The target is the bacterial host-nuclease inhibitor protein Gam.

Target sequence: MNAYYIQDRLEAQSWAHHYQQLAREEKEAELADDMEKGLPQHLFESLCIDHLQRCGASKKAITRAFDDDVEFQERMAEHIRYMVETIAHHQVDIDSEV

Starting binder sequence: MKRLKKFKDEEFSEEERELAKELIRKLTSDDEKREELLEIRPMFKNPRLFILFLQFQPDLFEEIARQFEEYLRRKGRRRR

Predicted complex (target, then binder):
């Protein structure tokens, strides 16, 4: 077996590992996307509003932040995305267990 | 042999069921919202992931409160 054959085999093994990693990441992204779409937005917003009201905020001010403030909306979306990605990662890990 | 809710009862340990109930109770006192939270359980492959989701909610509530305080500071600085 010559050196070119051995090097070709090592490259093929590296490519297979890379494809397996990409498949995991793609599955995680799909699960996170599905979870984000499937979450009842009105339930989340209602729970958040209830929490802010318990902290003393007026419902009128809360509603303006949710409806009108882009920075508030973007931070909310970032934290929701972090949550669903974390859960999707754990689900893929469970699927991979022996 | 015939189960009413085939995977839900078999997948939850007694500890996991009690933890999920306690987490849901802390999130809201509204029975309708508690039921809606239970209705999303099938989105998760197993009860551990549903519990992880419930455990994230207080962290989200804290962050929402921080971002709302920041929102109020931005509006206060921009008053007329």

All structures and outcomes described here are computed rather than measured, and real binding may differ.

## Variant 1

The binder is changed by K45Y/A65M, and predicted binding is severely impaired. In the starting design, loop residue Lys45 lies against target Gln91 and forms a salt bridge with Asp95, while binder Ala65 in helix 3 only grazes target His51 and Leu52. No reliable complex is obtained for the variant. Tyrosine cannot keep the charge pair and methionine may crowd the target, but the two effects cannot be separated.

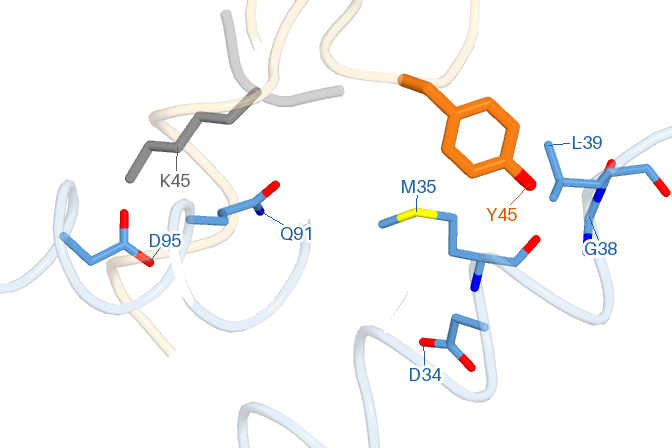
K45Y overlaid on the parent pose near target Gln91 and Asp95, with the old side chain in gray, the new one in orange and target residues in blue. The close-ups each come from a single predicted structure, whose polar contacts are dashed; the description keeps to bonds found in a majority of the models.

## Variant 2

With L37V/F61L, predicted binding goes up. In binder helix 2, Val37 keeps the contact that leucine made with target Leu43. In helix 3, Leu61 still meets target Cys48 and His51 but gives up phenylalanine's contact with Leu47 and a backbone hydrogen bond to His51. Binder Ile64 also leaves target Leu52. Both new side chains are smaller and still hydrophobic, but the contacts do not explain the gain. This variant becomes the parent sequence.

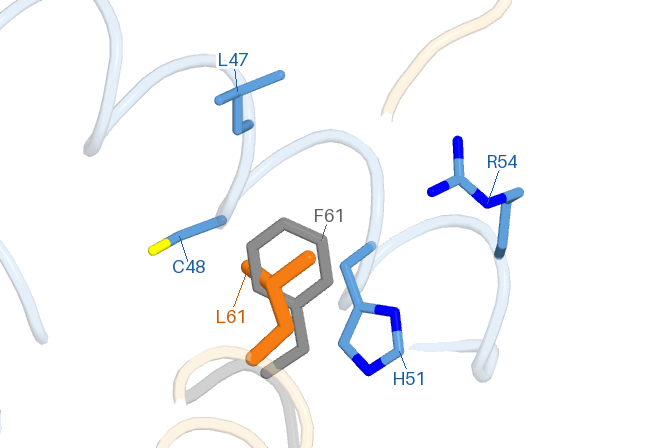
F61L with target Leu47, Cys48, His51 and Arg54.

## Variant 3

Predicted affinity for K33R/F53R/L60V/R74F falls far below that of the parent sequence, and no dependable pose emerges. In the parent, binder Phe53 sits among target Leu39, Phe44, Met83 and Ile87, a nonpolar environment that probably suits arginine poorly. The other mutations alter binder contacts of Lys33 with target Ser46 and Asp50, Leu60 with His79 and Met83, and Arg74 with Asp69 and Glu71. Any of these could contribute.

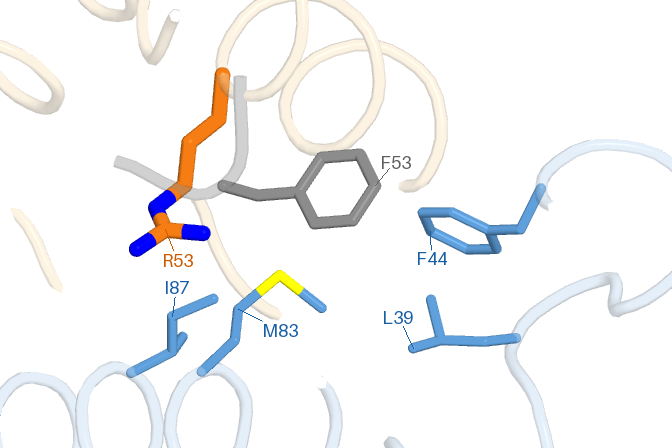
F53R overlaid on the parent pose, with target Leu39, Phe44, Met83 and Ile87.

## Variant 4

Binding after L60M/R66K is predicted to be weaker. Binder Met60 keeps target His79 but exchanges Met83 for Phe44 and Ile80, while position 66 has no stable target contact with either residue. Elsewhere the binder loses Thr28 against target Leu47, the Glu63 hydrogen bond to His79 and the Lys75 salt bridge to Asp69. These scattered losses may account for the decline, although neither mutation can be singled out.

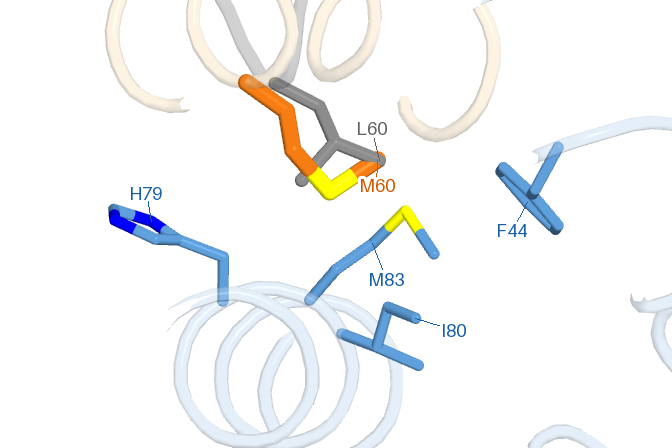
L60M with target Phe44, His79, Ile80 and Met83.

## Variant 5

The mutations Q57T/Y71F bring a large predicted impairment of binding. Both lie in binder helix 3. Gln57 lightly touches target Phe44 and Met83, and the shorter threonine brushes only Met83. Binder Phe71 retains tyrosine's contacts with target Ala65 and Asp69 and adds Arg64. Such modest differences do not explain so large a drop.

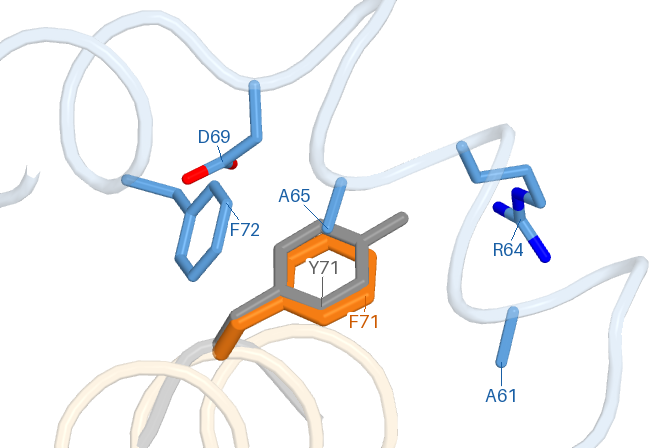
Y71F with target Ala61, Arg64, Ala65, Asp69 and Phe72.

## Variant 6

With E36P/V37P/F44V/L60F, predicted binding goes down sharply. The pose shifts, and binder positions 36 and 37 both leave target Leu43, with Pro37 now meeting Ile94. Binder Val44 contacts target Met35 instead of Ile87, and Phe60 trades Met83 for Phe44 and Leu47. Binder Ile40 finds new partners around target His90, but Lys33 loses its bonds to Ser46 and Asp50. Proline lacks a backbone amide hydrogen, so two in succession plausibly distort helix 2.

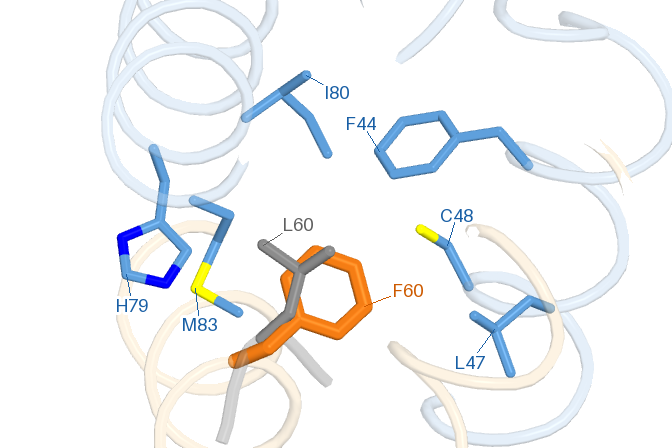
L60F with target Phe44, Leu47, Cys48, His79, Ile80 and Met83.

## Variant 7

L60M/Y71F is predicted to retain roughly the affinity of the parent sequence. Binder Met60 keeps target His79 and Met83 and adds Ile80, and Phe71 again adds target Arg64. Both mutations preserve nonpolar bulk and appear tolerated together. This casts suspicion on Q57T in variant 5 and perhaps R66K in variant 4, though neither is tested alone. The parent is kept.

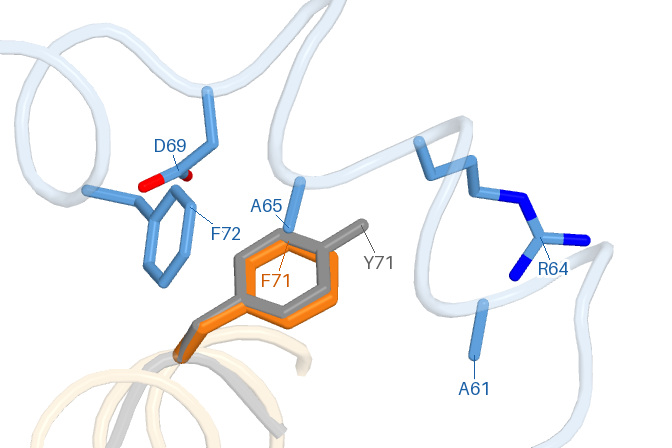
Y71F beside target Arg64, Ala65 and Asp69, with Ala61 and Phe72 also drawn.

## Variant 8

Binding after K33R/I40G/F53Y/L60A is predicted to be much weaker. The binder adopts a different pose, in which Arg33 and Gly40 have no lasting target contact. Binder Tyr53 keeps only Ile87 from the target's hydrophobic cluster, and Ala60 makes just a backbone hydrogen bond to target His79. Binder Phe7 takes up target Leu43 as Glu36 and Val37 leave it. Removing nonpolar bulk while adding a hydroxyl at the cluster may undermine the original arrangement.

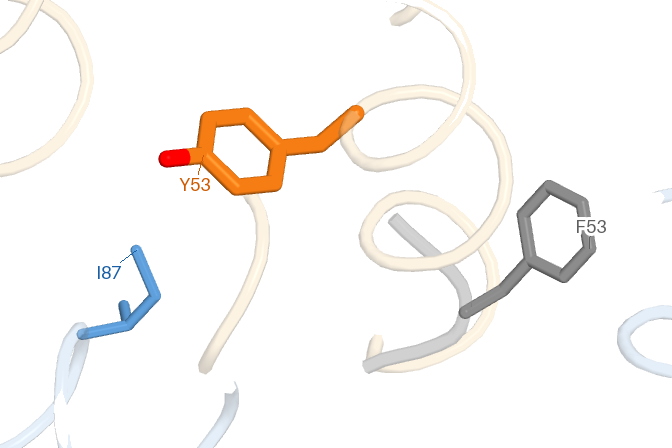
F53Y near target Ile87, with the parent binder overlaid on the variant's pose.

## Variant 9

The binder is changed by F68Y/R79V, and a large impairment of binding is predicted. Binder Tyr68 meets the same target residues as phenylalanine: Leu52, Ala57, Ala61, Ile62, Ala65 and Phe72. Binder loop position 79 has no consistent target contact before or after, and Ile64 loses target Phe72. Burying a hydroxyl in this nonpolar pocket may be costly, but the contacts alone do not account for the size of the effect.

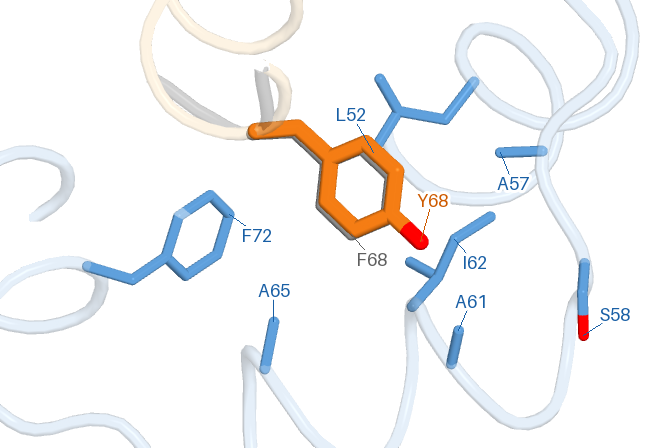
F68Y with target Leu52, Ala57, Ala61, Ile62, Ala65 and Phe72.

## Variant 10

With E62K/Q67A, predicted binding stays about level. Binder position 62 only skims target His51 with either charge, and Ala67 still contacts target Phe72 and Arg75. Binder Glu70 gains a salt bridge to target Arg75, while Glu63 loses its hydrogen bond to His79. Neither original side chain appears essential, or else the changes offset each other. The parent sequence is kept.

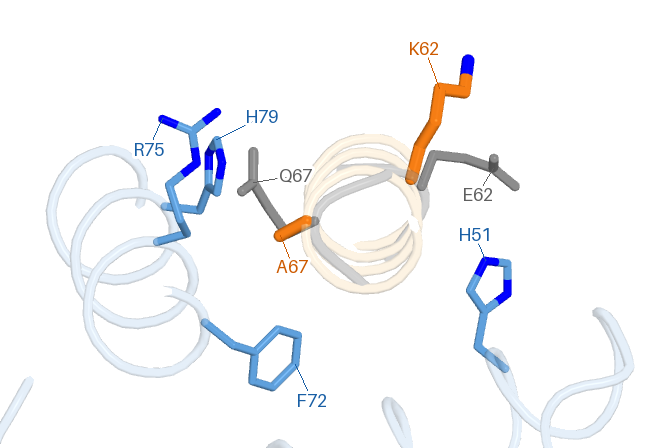
Q67A and E62K with target His51, Phe72, Arg75 and His79.

## Variant 11

For T28K/K45L/L61E/Q67H, predicted affinity is greatly diminished relative to the parent sequence, with no credible docked structure. Leucine at binder position 45 cannot pair with target Asp95, and Glu61 puts a charge where leucine lay against target Cys48 and His51. Either is a plausible cause. The replacements of binder Thr28, beside target Leu47, and Gln67, beside Phe72 and Arg75, may also matter.

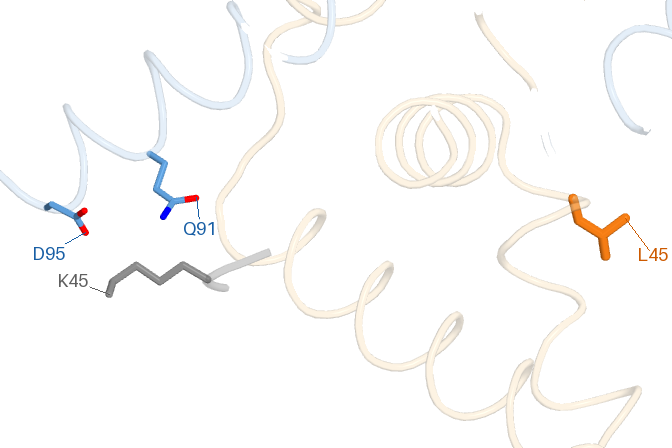
K45L overlaid on the parent pose, with target Gln91 and Asp95.

## Variant 12

Binding after K45A/F56V is predicted to be far weaker, and the binder cannot be placed with confidence. Alanine removes the salt bridge from binder Lys45 to target Asp95. Valine is probably too small to cover target Tyr82, Met83 and Thr86 as binder Phe56 does. Every replacement of Lys45 so far fares badly, though always alongside other mutations.

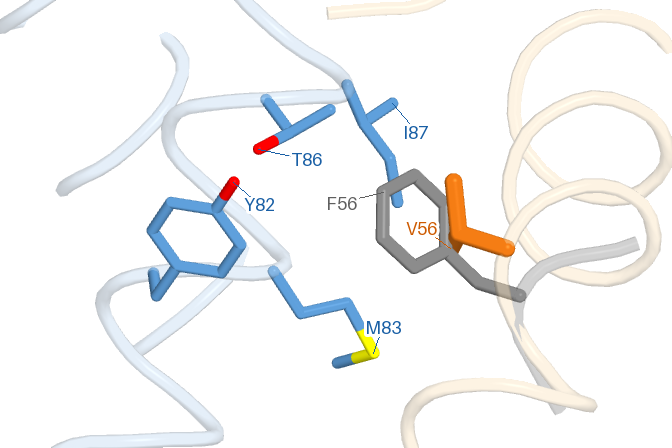
F56V with target Tyr82, Met83, Thr86 and Ile87.

## Variant 13

The mutations I40D/E62D/F68I/Y71I severely impair predicted binding and leave no well-defined complex. Aspartate replaces the nonpolar contact of binder Ile40 with target Pro40, while binder position 62 is peripheral. Isoleucines replace the binder's rings at position 68, in the pocket around target Leu52 and Phe72, and at position 71, beside Ala65 and Asp69. Hydrophobicity without aromatic size and shape may be insufficient there.

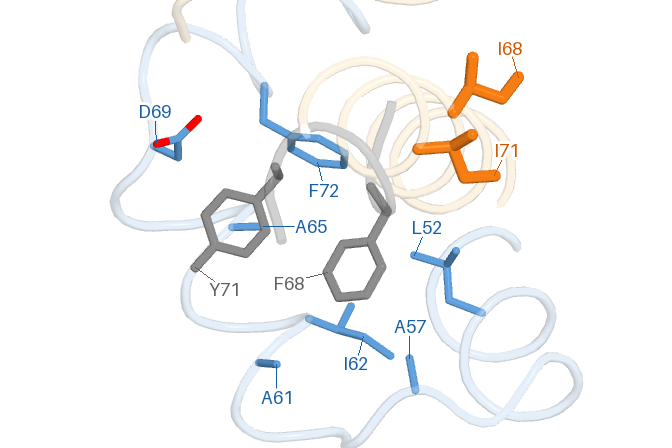
F68I and Y71I overlaid on the parent pose, with target Leu52, Ile62, Ala65, Asp69 and Phe72.

## Variant 14

With L61A/F68E, predicted binding drops steeply. Binder Ala61 keeps target His51 but exchanges Cys48 for Leu52. Binder Glu68 makes only glancing contact with target Ala61, Ala65 and Phe72, as might be expected of a carboxylate at a hydrophobic pocket. Binder Ile64 and Gln67 lose target Cys48 and Phe72, respectively, and a new hydrogen bond from binder Ser29 to target Asp50 apparently does not compensate.

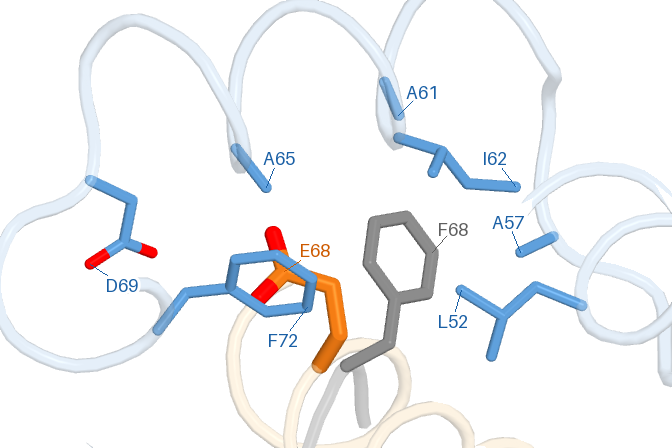
F68E with target Leu52, Ala57, Ala61, Ile62, Ala65 and Phe72.

## Variant 15

F53D/E63R has a much lower predicted affinity than the parent sequence and yields no trustworthy pose. Aspartate at binder position 53 puts a charge against target Leu39, Phe44, Met83 and Ile87. Arginine replaces binder Glu63, which hydrogen bonds to target His79. Since variant 10 loses that bond at little apparent cost, disruption of the hydrophobic cluster is the likelier explanation.

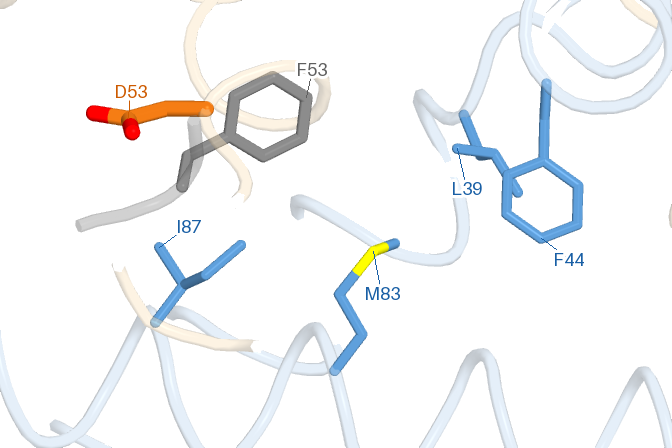
F53D with target Leu39, Phe44, Met83 and Ile87.

## Variant 16

Binding after K26Q/M43R/I64M/Y71F is predicted to be stronger. Position 26 in binder helix 1 stays without a regular target contact. In helix 2, Arg43 gives up methionine's contacts with target Met35 and Leu39 but hydrogen bonds to the Gly38 backbone. Binder Met64 keeps target Cys48, Phe72 and Met76, and Phe71 adds Arg64. Binder Phe44 gains target Met35 and Leu61 gains Leu47, while the Glu63 hydrogen bond to target His79 is lost. The new bond and extra packing may both help, but no single mutation can be credited. This variant becomes the parent sequence.

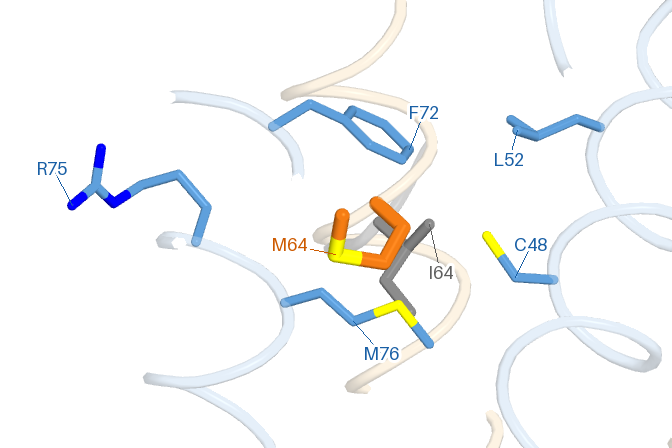
I64M with target Cys48, Leu52, Phe72, Arg75 and Met76.

## Variant 17

The binder is changed by L27A/K33R/I40E/F44Y, and predicted binding is heavily impaired, with no reliable pose. Alanine shortens binder Leu27, which contacts target Leu47, and arginine alters the side chain bonded to target Ser46 and Asp50. Binder Glu40 brings a charge to target Pro40, and Tyr44 brings a hydroxyl toward Met35 and Ile87. The combined loss of nonpolar character is a plausible cause.

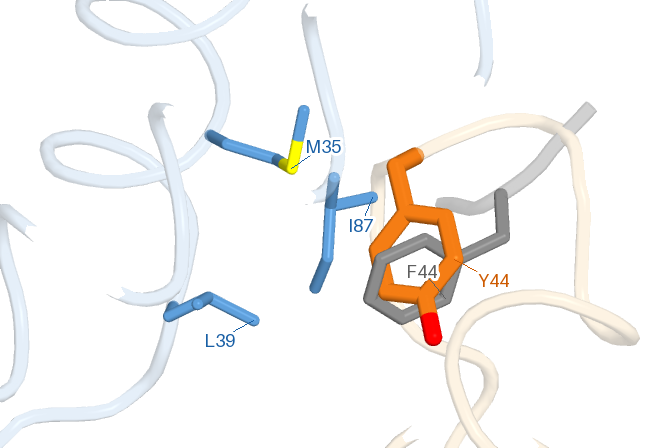
F44Y overlaid on the parent pose, with target Met35, Leu39 and Ile87.

## Final design and target preferences

The best design is variant 16, which carries K26Q/L37V/M43R/F61L/I64M/Y71F. It is predicted to bind better than the starting design, with a confidently modelled interface.

Final binder sequence: MKRLKKFKDEEFSEEERELAKELIRQLTSDDEKREEVLEIRPRFKNPRLFILFLQFQPDLLEEMARQFEEFLRRKGRRRR

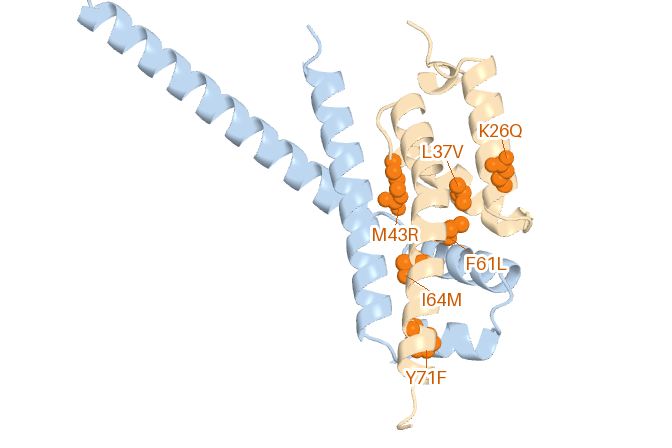
The final complex, with the target in pale blue, the binder in pale orange and side chains that differ from the start as orange spheres.

The predictions favor a long hydrophobic face on binder helix 3. Phe53 meets the target's Leu39, Phe44, Met83 and Ile87 cluster, Phe56 covers Tyr82, Met83 and Thr86, and Phe68 fills the pocket around Leu52, Ile62 and Phe72. Binder Leu49 and Leu52 extend this face to target Ile87 and His90. Leucine or methionine suits binder position 60, leucine 61, isoleucine or methionine 64, and an aromatic ring 71. Outside this helix, the favored designs keep nonpolar binder residues at 27, 37, 40 and 44.

Polar contacts flank this face: binder Lys33 with target Ser46 and Asp50, Arg43 with the Gly38 backbone, Lys45 with Asp95, and Arg74 with Asp69. Binder positions 62 and 67 appear more permissive. The predictions disfavor charges or hydroxyls at binder positions 53 and 68, smaller replacements for the aromatic residues, prolines in helix 2, and substitution of Lys33, Lys45 or Gln57. Because every variant combines mutations, these preferences for individual positions remain inferences.